Editing a minibinder against a DNA-binding protein

The target is a DNA-binding protein, or possibly one domain of it: MAGSWPWPEDTKDDRLRRIIDHYRDALADIDLEACLGVDKLMVDYGQPWVCDNTVVDVNAMVPARWFFEKYGIPEWNIRDWSRRHPERIRKHKAANGRTLFRVGDVLTYNATKGSQ

The starting binder: QLSIDVDSASASELLEFLEALAEQKGKEGNKEMQDKILRAVRVAAEVKEPSIARSIVRYFKKHA

A model of the two together, with the target as the first chain:
Amino acid sequence: MAGSWPWPEDTKDDRLRRIIDHYRDALADIDLEACLGVDKLMVDYGQPWVCDNTVVDVNAMVPARWFFEKYGIPEWNIRDWSRRHPERIRKHKAANGRTLFRVGDVLTYNATKGSQ
Amino acid sequence: QLSIDVDSASASELLEFLEALAEQKGKEGNKEMQDKILRAVRVAAEVKEPSIARSIVRYFKKHA
């Protein structure tokens, strides 16, 4: 989208998420219970990520399951993406041996995976 | 006084925070806010989805 969008570095997914956040925040300000009713419906449809409308720490290191719970991205996609493109999605090891991923790496890859 | 790291908190920690906030509002005499928080807590407990609980905590941190 040309220069009218306030965050020109947004991926397509980032833009859609911000748009949803604006409408959701407005609904919550007007009628919280109505907003929660829609949230419950979105969870029922497998879309819990709609409810989590705040700043995501792109530098957070999280397990693959975190992305499924937050965005609905299957864990095997993240492992496959990391295997195919280790330079974009690096594996990190937690102290307990669990494989972690940088949030920003996965979200950026997901938003751009057909265009590069 | 009441504080929570919303992004790292478990669902139970989020609900405990909200219940404490509701109690605080009742002690302050703000029963309308207390009731509003408690109704939202029931939705979060029913759905058992952390993203709803985080959303509720963020709402009340802004509005309470």

All structures and outcomes here are computed predictions that no measurement has verified.

Candidate 1 makes E49K and Y59R in the starting binder, the first parent, and is predicted to bind much more weakly. In the parent, loop residue Glu49 rests against target Val43 and Pro48, while Tyr59 on helix 3 covers target Ala28 and Leu32. The variant cannot be placed reliably. Positive charge may suit these nonpolar patches poorly, but neither edit can be singled out.

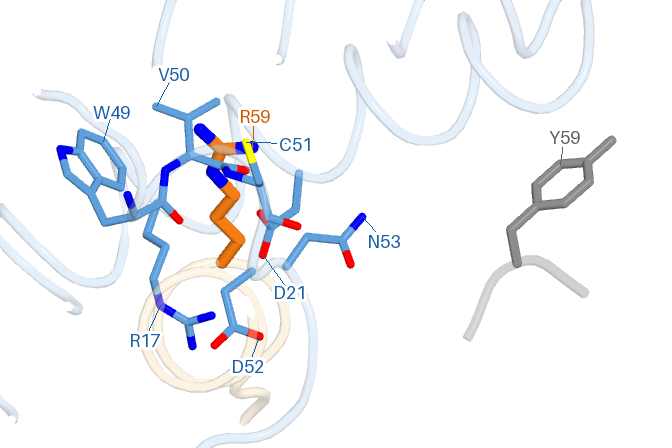
Y59R overlaid on the parent's pose, with the old side chain gray, the new one orange and target residues, including Trp49 and Asp52, blue. In every panel, a dashed line is a polar contact in that particular model; the text follows the consensus of the predictions, so the two can differ.

Candidate 2, R39K with E46R, is predicted to bind far more weakly. On the parent's helix 2, Arg39 forms a salt bridge with target Glu33, and Glu46 with target Lys40. The new pose is uncertain. R39K keeps its charge, whereas E46R would face a lysine with like charge, making it the likelier cause.

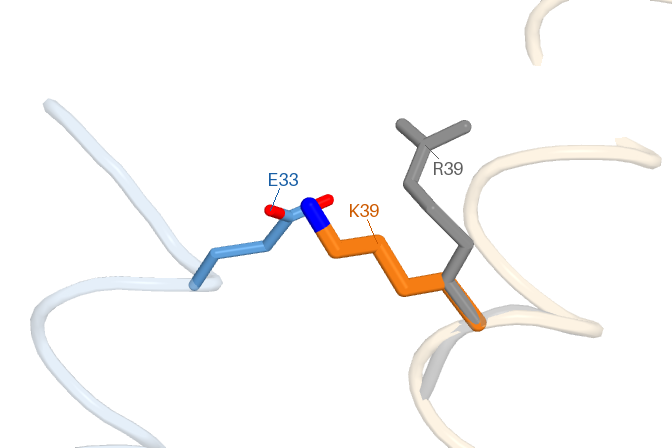
R39K on the parent's pose, with target Glu33.

Candidate 3 carries R58L and is expected to bind more weakly. Arg58, on binder helix 3, pairs with target Asp52 and hydrogen-bonds to target Thr54. A leucine side chain can do neither, which may be why no dependable pose emerges.

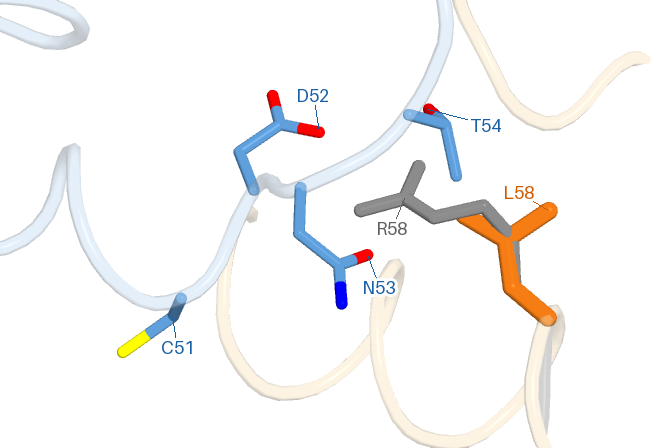
R58L on the parent's pose, with target Asp52 and Thr54.

Candidate 4, S55W, is predicted to bind about as tightly as the parent, which stays. Ser55 on binder helix 3 hydrogen-bonds to target Arg24; tryptophan instead spreads across target Arg24, Ala28, Leu32, Leu36 and Cys51. Binder His63 also loses its hydrogen bond to target Asp29, so added packing may simply offset lost polar contacts.

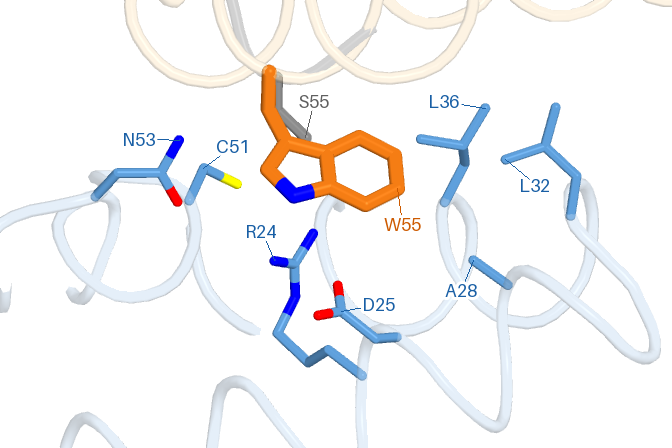
S55W with the parent overlaid on the new pose, among target Arg24, Ala28, Leu32, Leu36 and Cys51.

Candidate 5 combines Y59M and F60W, and predicted binding is much weaker. The parent's Tyr59 and Phe60, neighbours on helix 3, both lie against target Leu32. Swapping one ring for a flexible chain while enlarging the other may spoil that shared fit, though the new contacts are unresolved.

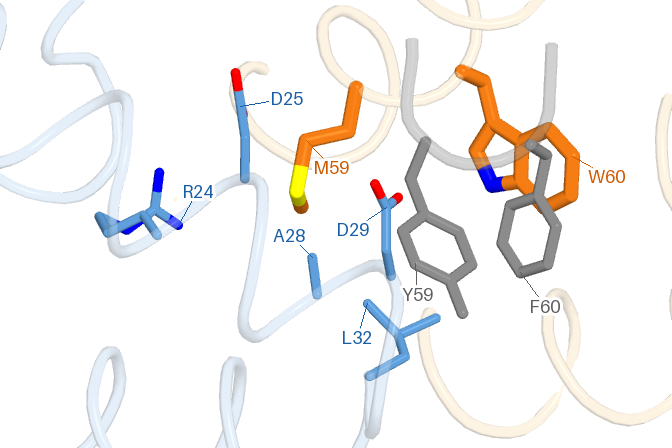
Y59M and F60W with target Ala28, Asp29 and Leu32.

Candidate 6, H63F, binds more weakly in the prediction. His63, near the end of binder helix 3, hydrogen-bonds to target Asp29. The variant has no reliable placement, but phenylalanine lacks the ring nitrogens of histidine, suggesting that the polar bond matters here.

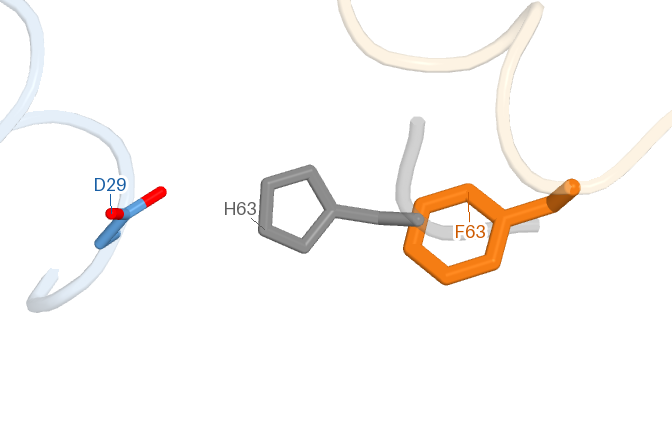
H63F on the parent's pose, with target Asp29.

Candidate 7 introduces I56N and is predicted to bind much more weakly. Ile56 on binder helix 3 sits against target Leu36. Asparagine offers a polar amide to that hydrocarbon surface, probably undoing an important hydrophobic contact, and the binder's position becomes uncertain.

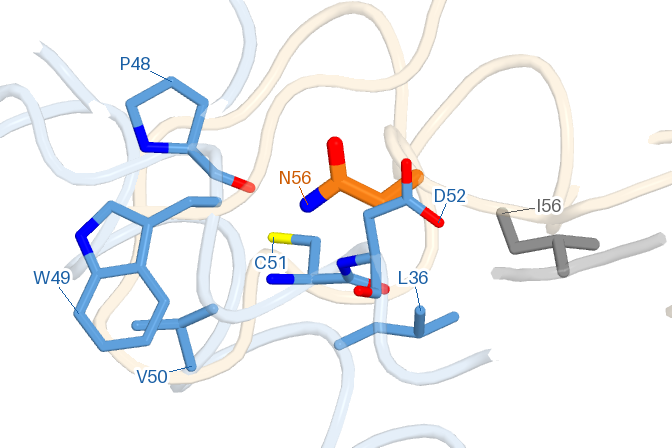
I56N on the parent's pose, with target Leu36, Pro48 and Cys51.

Candidate 8, S12K with Y59W, is expected to bind more weakly. Ser12 on binder helix 1 has no lasting contact with the target, so suspicion falls on the larger ring replacing binder Tyr59 against target Ala28 and Leu32. Without a clear pose or separate edits, this remains an inference.

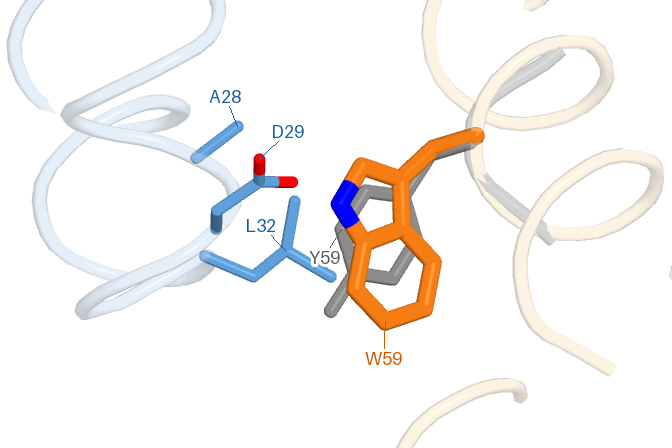
Y59W on the parent's pose, with target Ala28, Asp29 and Leu32.

Candidate 9 pairs I52V with R58M, and modelled binding weakens. Ile52 on binder helix 3 fits against target Asp39, Val43 and Cys51. Valine has less reach, and methionine cannot reproduce the polar bonds of binder Arg58. Either could contribute, and the pose is unresolved.

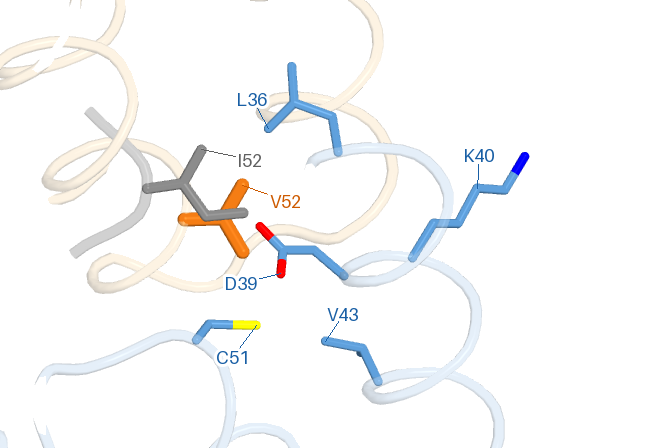
I52V with target Asp39, Val43 and Cys51.

Candidate 10, R58Q, is predicted to bind more weakly. Its placement is uncertain, but glutamine can hydrogen-bond, so polarity alone seems insufficient near target Asp52 and Thr54. Arginine's reach, its charged head or both may be what is missing.

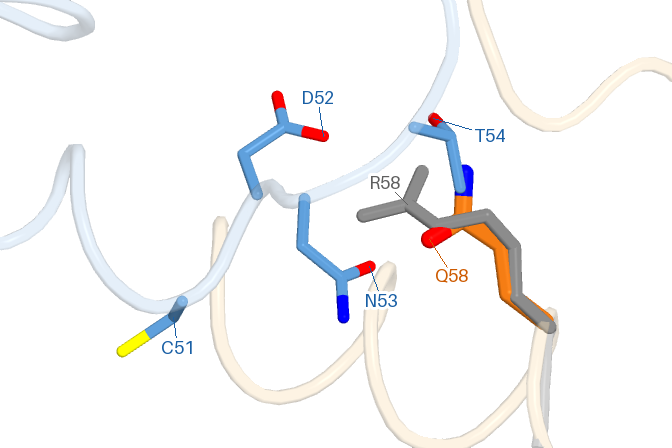
R58Q on the parent's pose, with target Asp52 and Thr54.

Candidate 11 makes R54V and Y59F, with weaker binding predicted. Valine cannot keep the salt bridge from Arg54 on binder helix 3 to target Asp52. Phenylalanine retains the ring that meets target Ala28 and Leu32, dropping only the hydroxyl. The lost charge is a plausible cause, but no trustworthy pose confirms it.

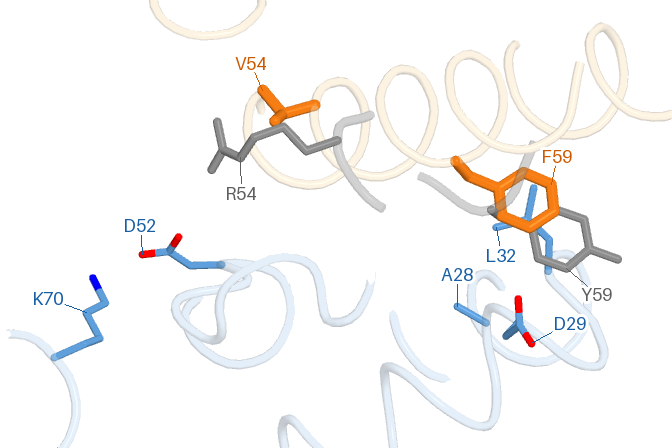
R54V and Y59F with target Ala28, Leu32 and Asp52.

Candidate 12, E49R with I56R, is expected to bind far more weakly. It reverses the binder's charge beside target Val43 and Pro48 and puts a charged group where isoleucine meets target Leu36. The new contacts are unknown; the result agrees with I56N, although both edits may contribute.

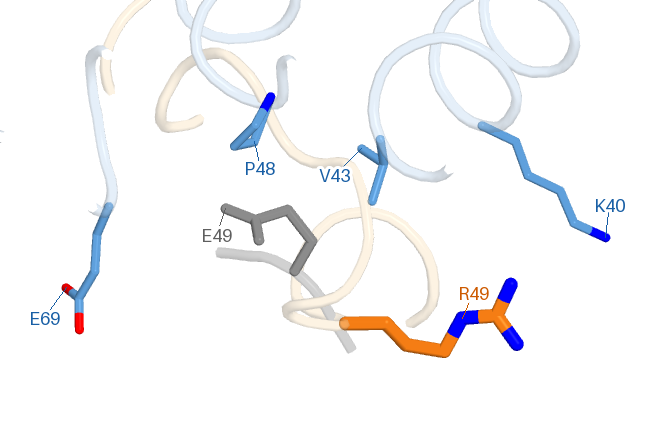
E49R on the parent's pose, with target Lys40, Val43 and Pro48.

Candidate 13 combines D7F and S55G and is predicted to bind more tightly. Binder loop residue Asp7 grazes target Thr54, while Phe7 finds no consistent partner. Binder Gly55 gives up serine's bond to target Arg24 and only brushes target Cys51 and Asp52. Binder Arg54 now leans against that aspartate, and binder Arg58 loses its salt bridge to it. These contacts do not clearly explain the gain. Both edits pass into the new parent.

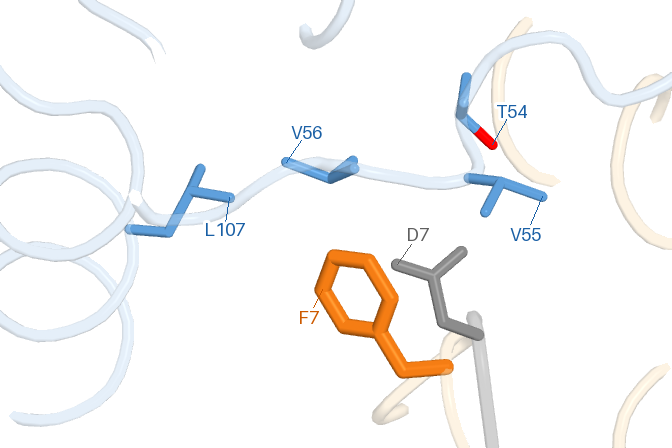
D7F with the parent overlaid on the new pose, showing target Thr54, Val55, Val56 and Leu107.

Candidate 14, K61N, is predicted to bind much more tightly. Lys61 on binder helix 3 has no stable target contact. Asn61 hydrogen-bonds to the backbone of target Phe68, lies against target Phe68 and Glu69, and bonds through its own backbone to target Arg65. The pose shifts: binder Val6 meets target Tyr71, with a hydrogen bond between their backbones, and binder Arg58 bonds to the backbone of target Lys70. The short amide seems to let the binder settle against an additional surface. This becomes the parent.

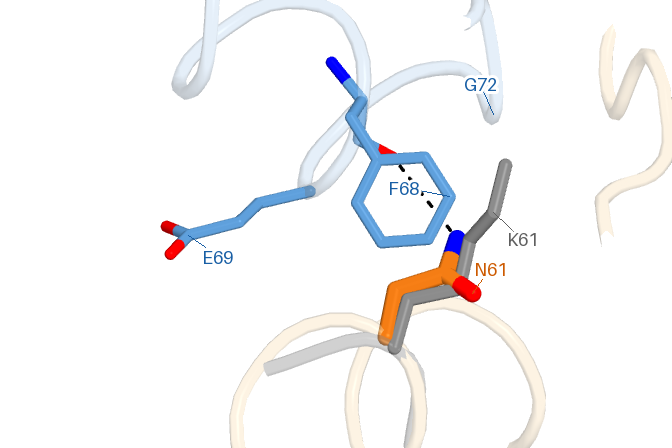
K61N with the parent overlaid on the new pose, showing target Phe68, Glu69 and Gly72.

Candidate 15 carries S51H and I56Y and is expected to bind much more weakly. On binder helix 3, His51 keeps serine's contact with target Pro48 and adds target Trp49 and Asp52. Binder Tyr56 extends beyond target Leu36 to Leu32 and hydrogen-bonds to target Asp39. However, the pose moves, and binder Val6 and Phe7, both against target Tyr71 in the parent, leave it. Phe7 meets target Val62 and Trp66 instead. The new contacts apparently fail to repay that loss.

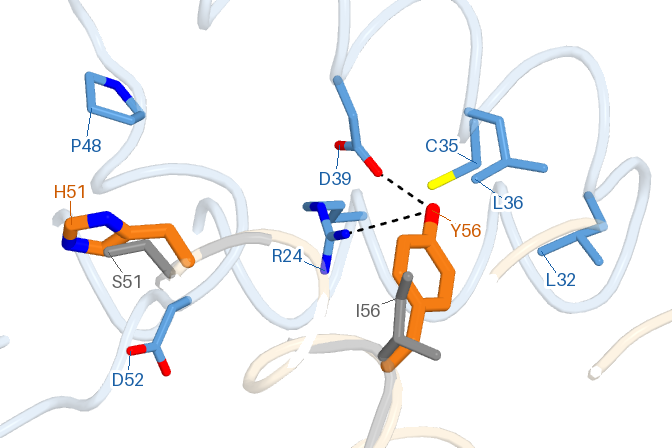
S51H and I56Y with the parent overlaid on the new pose, showing target Leu36, Asp39, Pro48 and Asp52.

Candidate 16, R58Q with F60L, binds far more weakly in the prediction. The parent's Arg58 hydrogen-bonds to target Thr54 and the backbones of target Asp52 and Lys70. Gln58 reaches only target Asp52 and Asn53, bonding to the latter's backbone, and binder Leu60 loses phenylalanine's contact with target Leu32. The binder shifts and again releases target Tyr71. Both shortened side chains may share the cost.

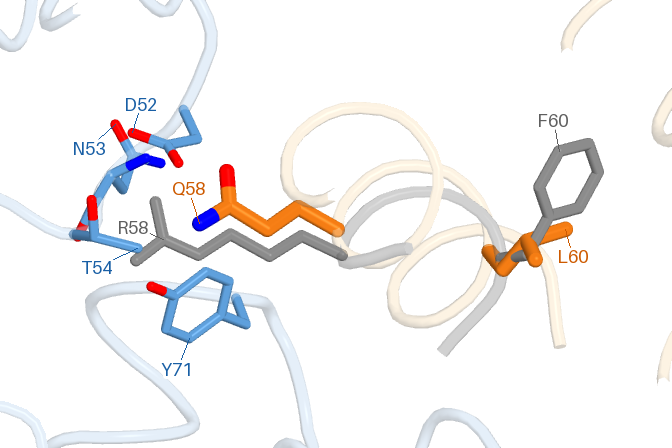
R58Q and F60L with the parent overlaid on the new pose, showing target Asp52, Asn53, Thr54 and Tyr71.

Candidate 17 makes I4V and E49D and is predicted to bind more tightly. Both lie in binder loops. Val4 skims target Tyr71 and Gly72 as isoleucine does, and Asp49 keeps the negative charge and the contact with target Pro48 but leaves target Val43. Binder Arg58 loses packing against target Asp52, and binder Lys62 loses a salt bridge to target Asp29. The contacts leave the gain unexplained. Both edits are carried forward.

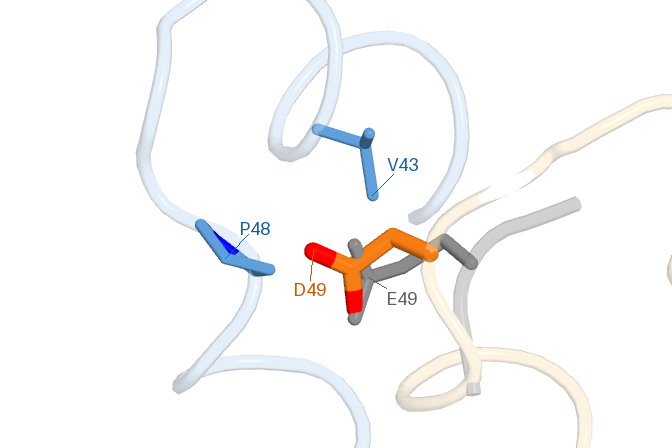
E49D with target Val43 and Pro48.

Candidate 18, Q1R with G55Q, is expected to bind much more weakly. At the binder's N-terminus, Arg1 stays against target Phe68 and gains a salt bridge to target Glu75, but approaches the like charge of target Arg65. Binder Gln55 bonds to the backbone of target Cys51, a residue glycine only brushes. Packing is lost elsewhere, including binder Ser3 against target Pro74. Repulsion or a disturbed fit may be responsible, though the tolerated S55W argues against bulk alone.

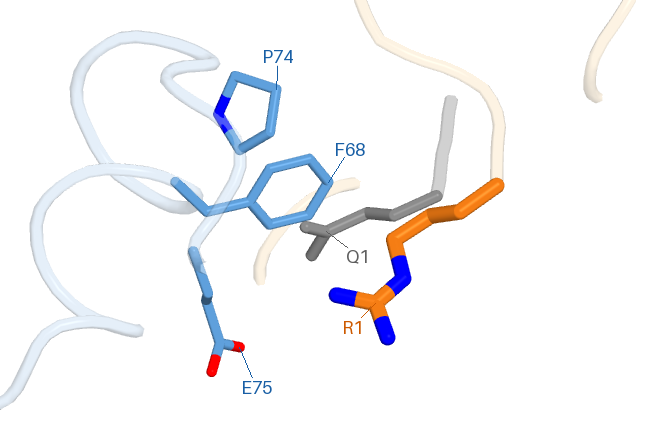
Q1R with target Phe68, Pro74 and Glu75.

Candidate 19 introduces A40Q, and predicted binding is far weaker. Ala40 on binder helix 2 lightly touches target Leu32 and Leu36, and glutamine presses against both. Meanwhile binder Arg39, Val43 and Ile52 lose packing against target Glu33, Lys40 and Cys51, respectively. The longer polar side chain probably wedges into a snug hydrophobic spot.

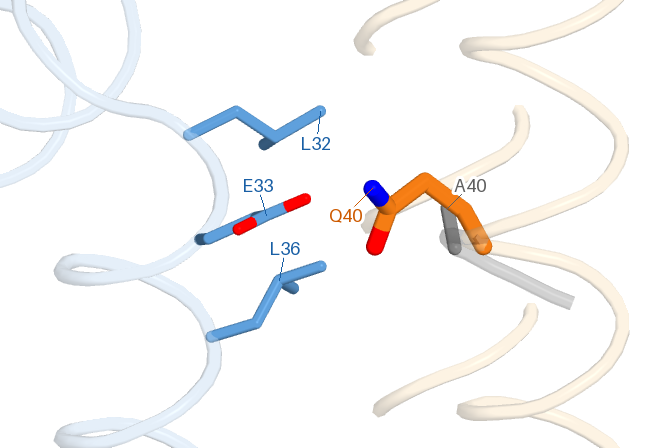
A40Q with target Leu32, Glu33 and Leu36.

The best design is candidate 17, which carries I4V, D7F, E49D, S55G and K61N and is predicted to bind much more tightly than the start: QLSVDVFSASASELLEFLEALAEQKGKEGNKEMQDKILRAVRVAAEVKDPSIARGIVRYFNKHA

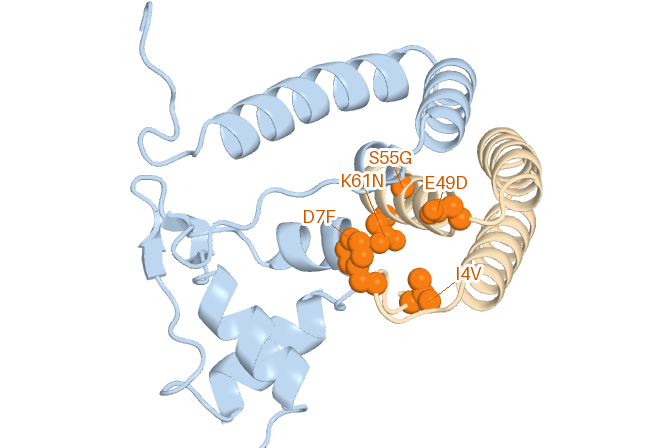
The final complex, with the target pale blue, the binder pale orange and side chains that differ from the start as orange spheres.

The predictions favor a hydrophobic binder surface over target Ala28, Leu32 and Leu36. Single edits support a small residue at binder position 40 and a nonpolar one such as isoleucine at 56. Paired edits suggest, less firmly, keeping binder Tyr59 and Phe60 there, and Ile52 against target Val43 and Cys51.

Around that core, they favor binder Arg58 for its long-reaching hydrogen bonds and His63 facing target Asp29. The salt bridges from binder Arg39, Glu46 and Arg54 to target Glu33, Lys40 and Asp52 also appear worth keeping, as does an acidic residue at binder position 49, though none is tested alone. The clearest gain comes from binder Asn61 beside target Phe68, in a pose that brings the binder's N-terminal loop onto target Tyr71.

The predictions disfavor polar side chains against the target's leucines, charge reversals at the rim, and edits that draw the loop off target Tyr71. Extra contacts at an edited residue tend not to help when established ones are lost elsewhere.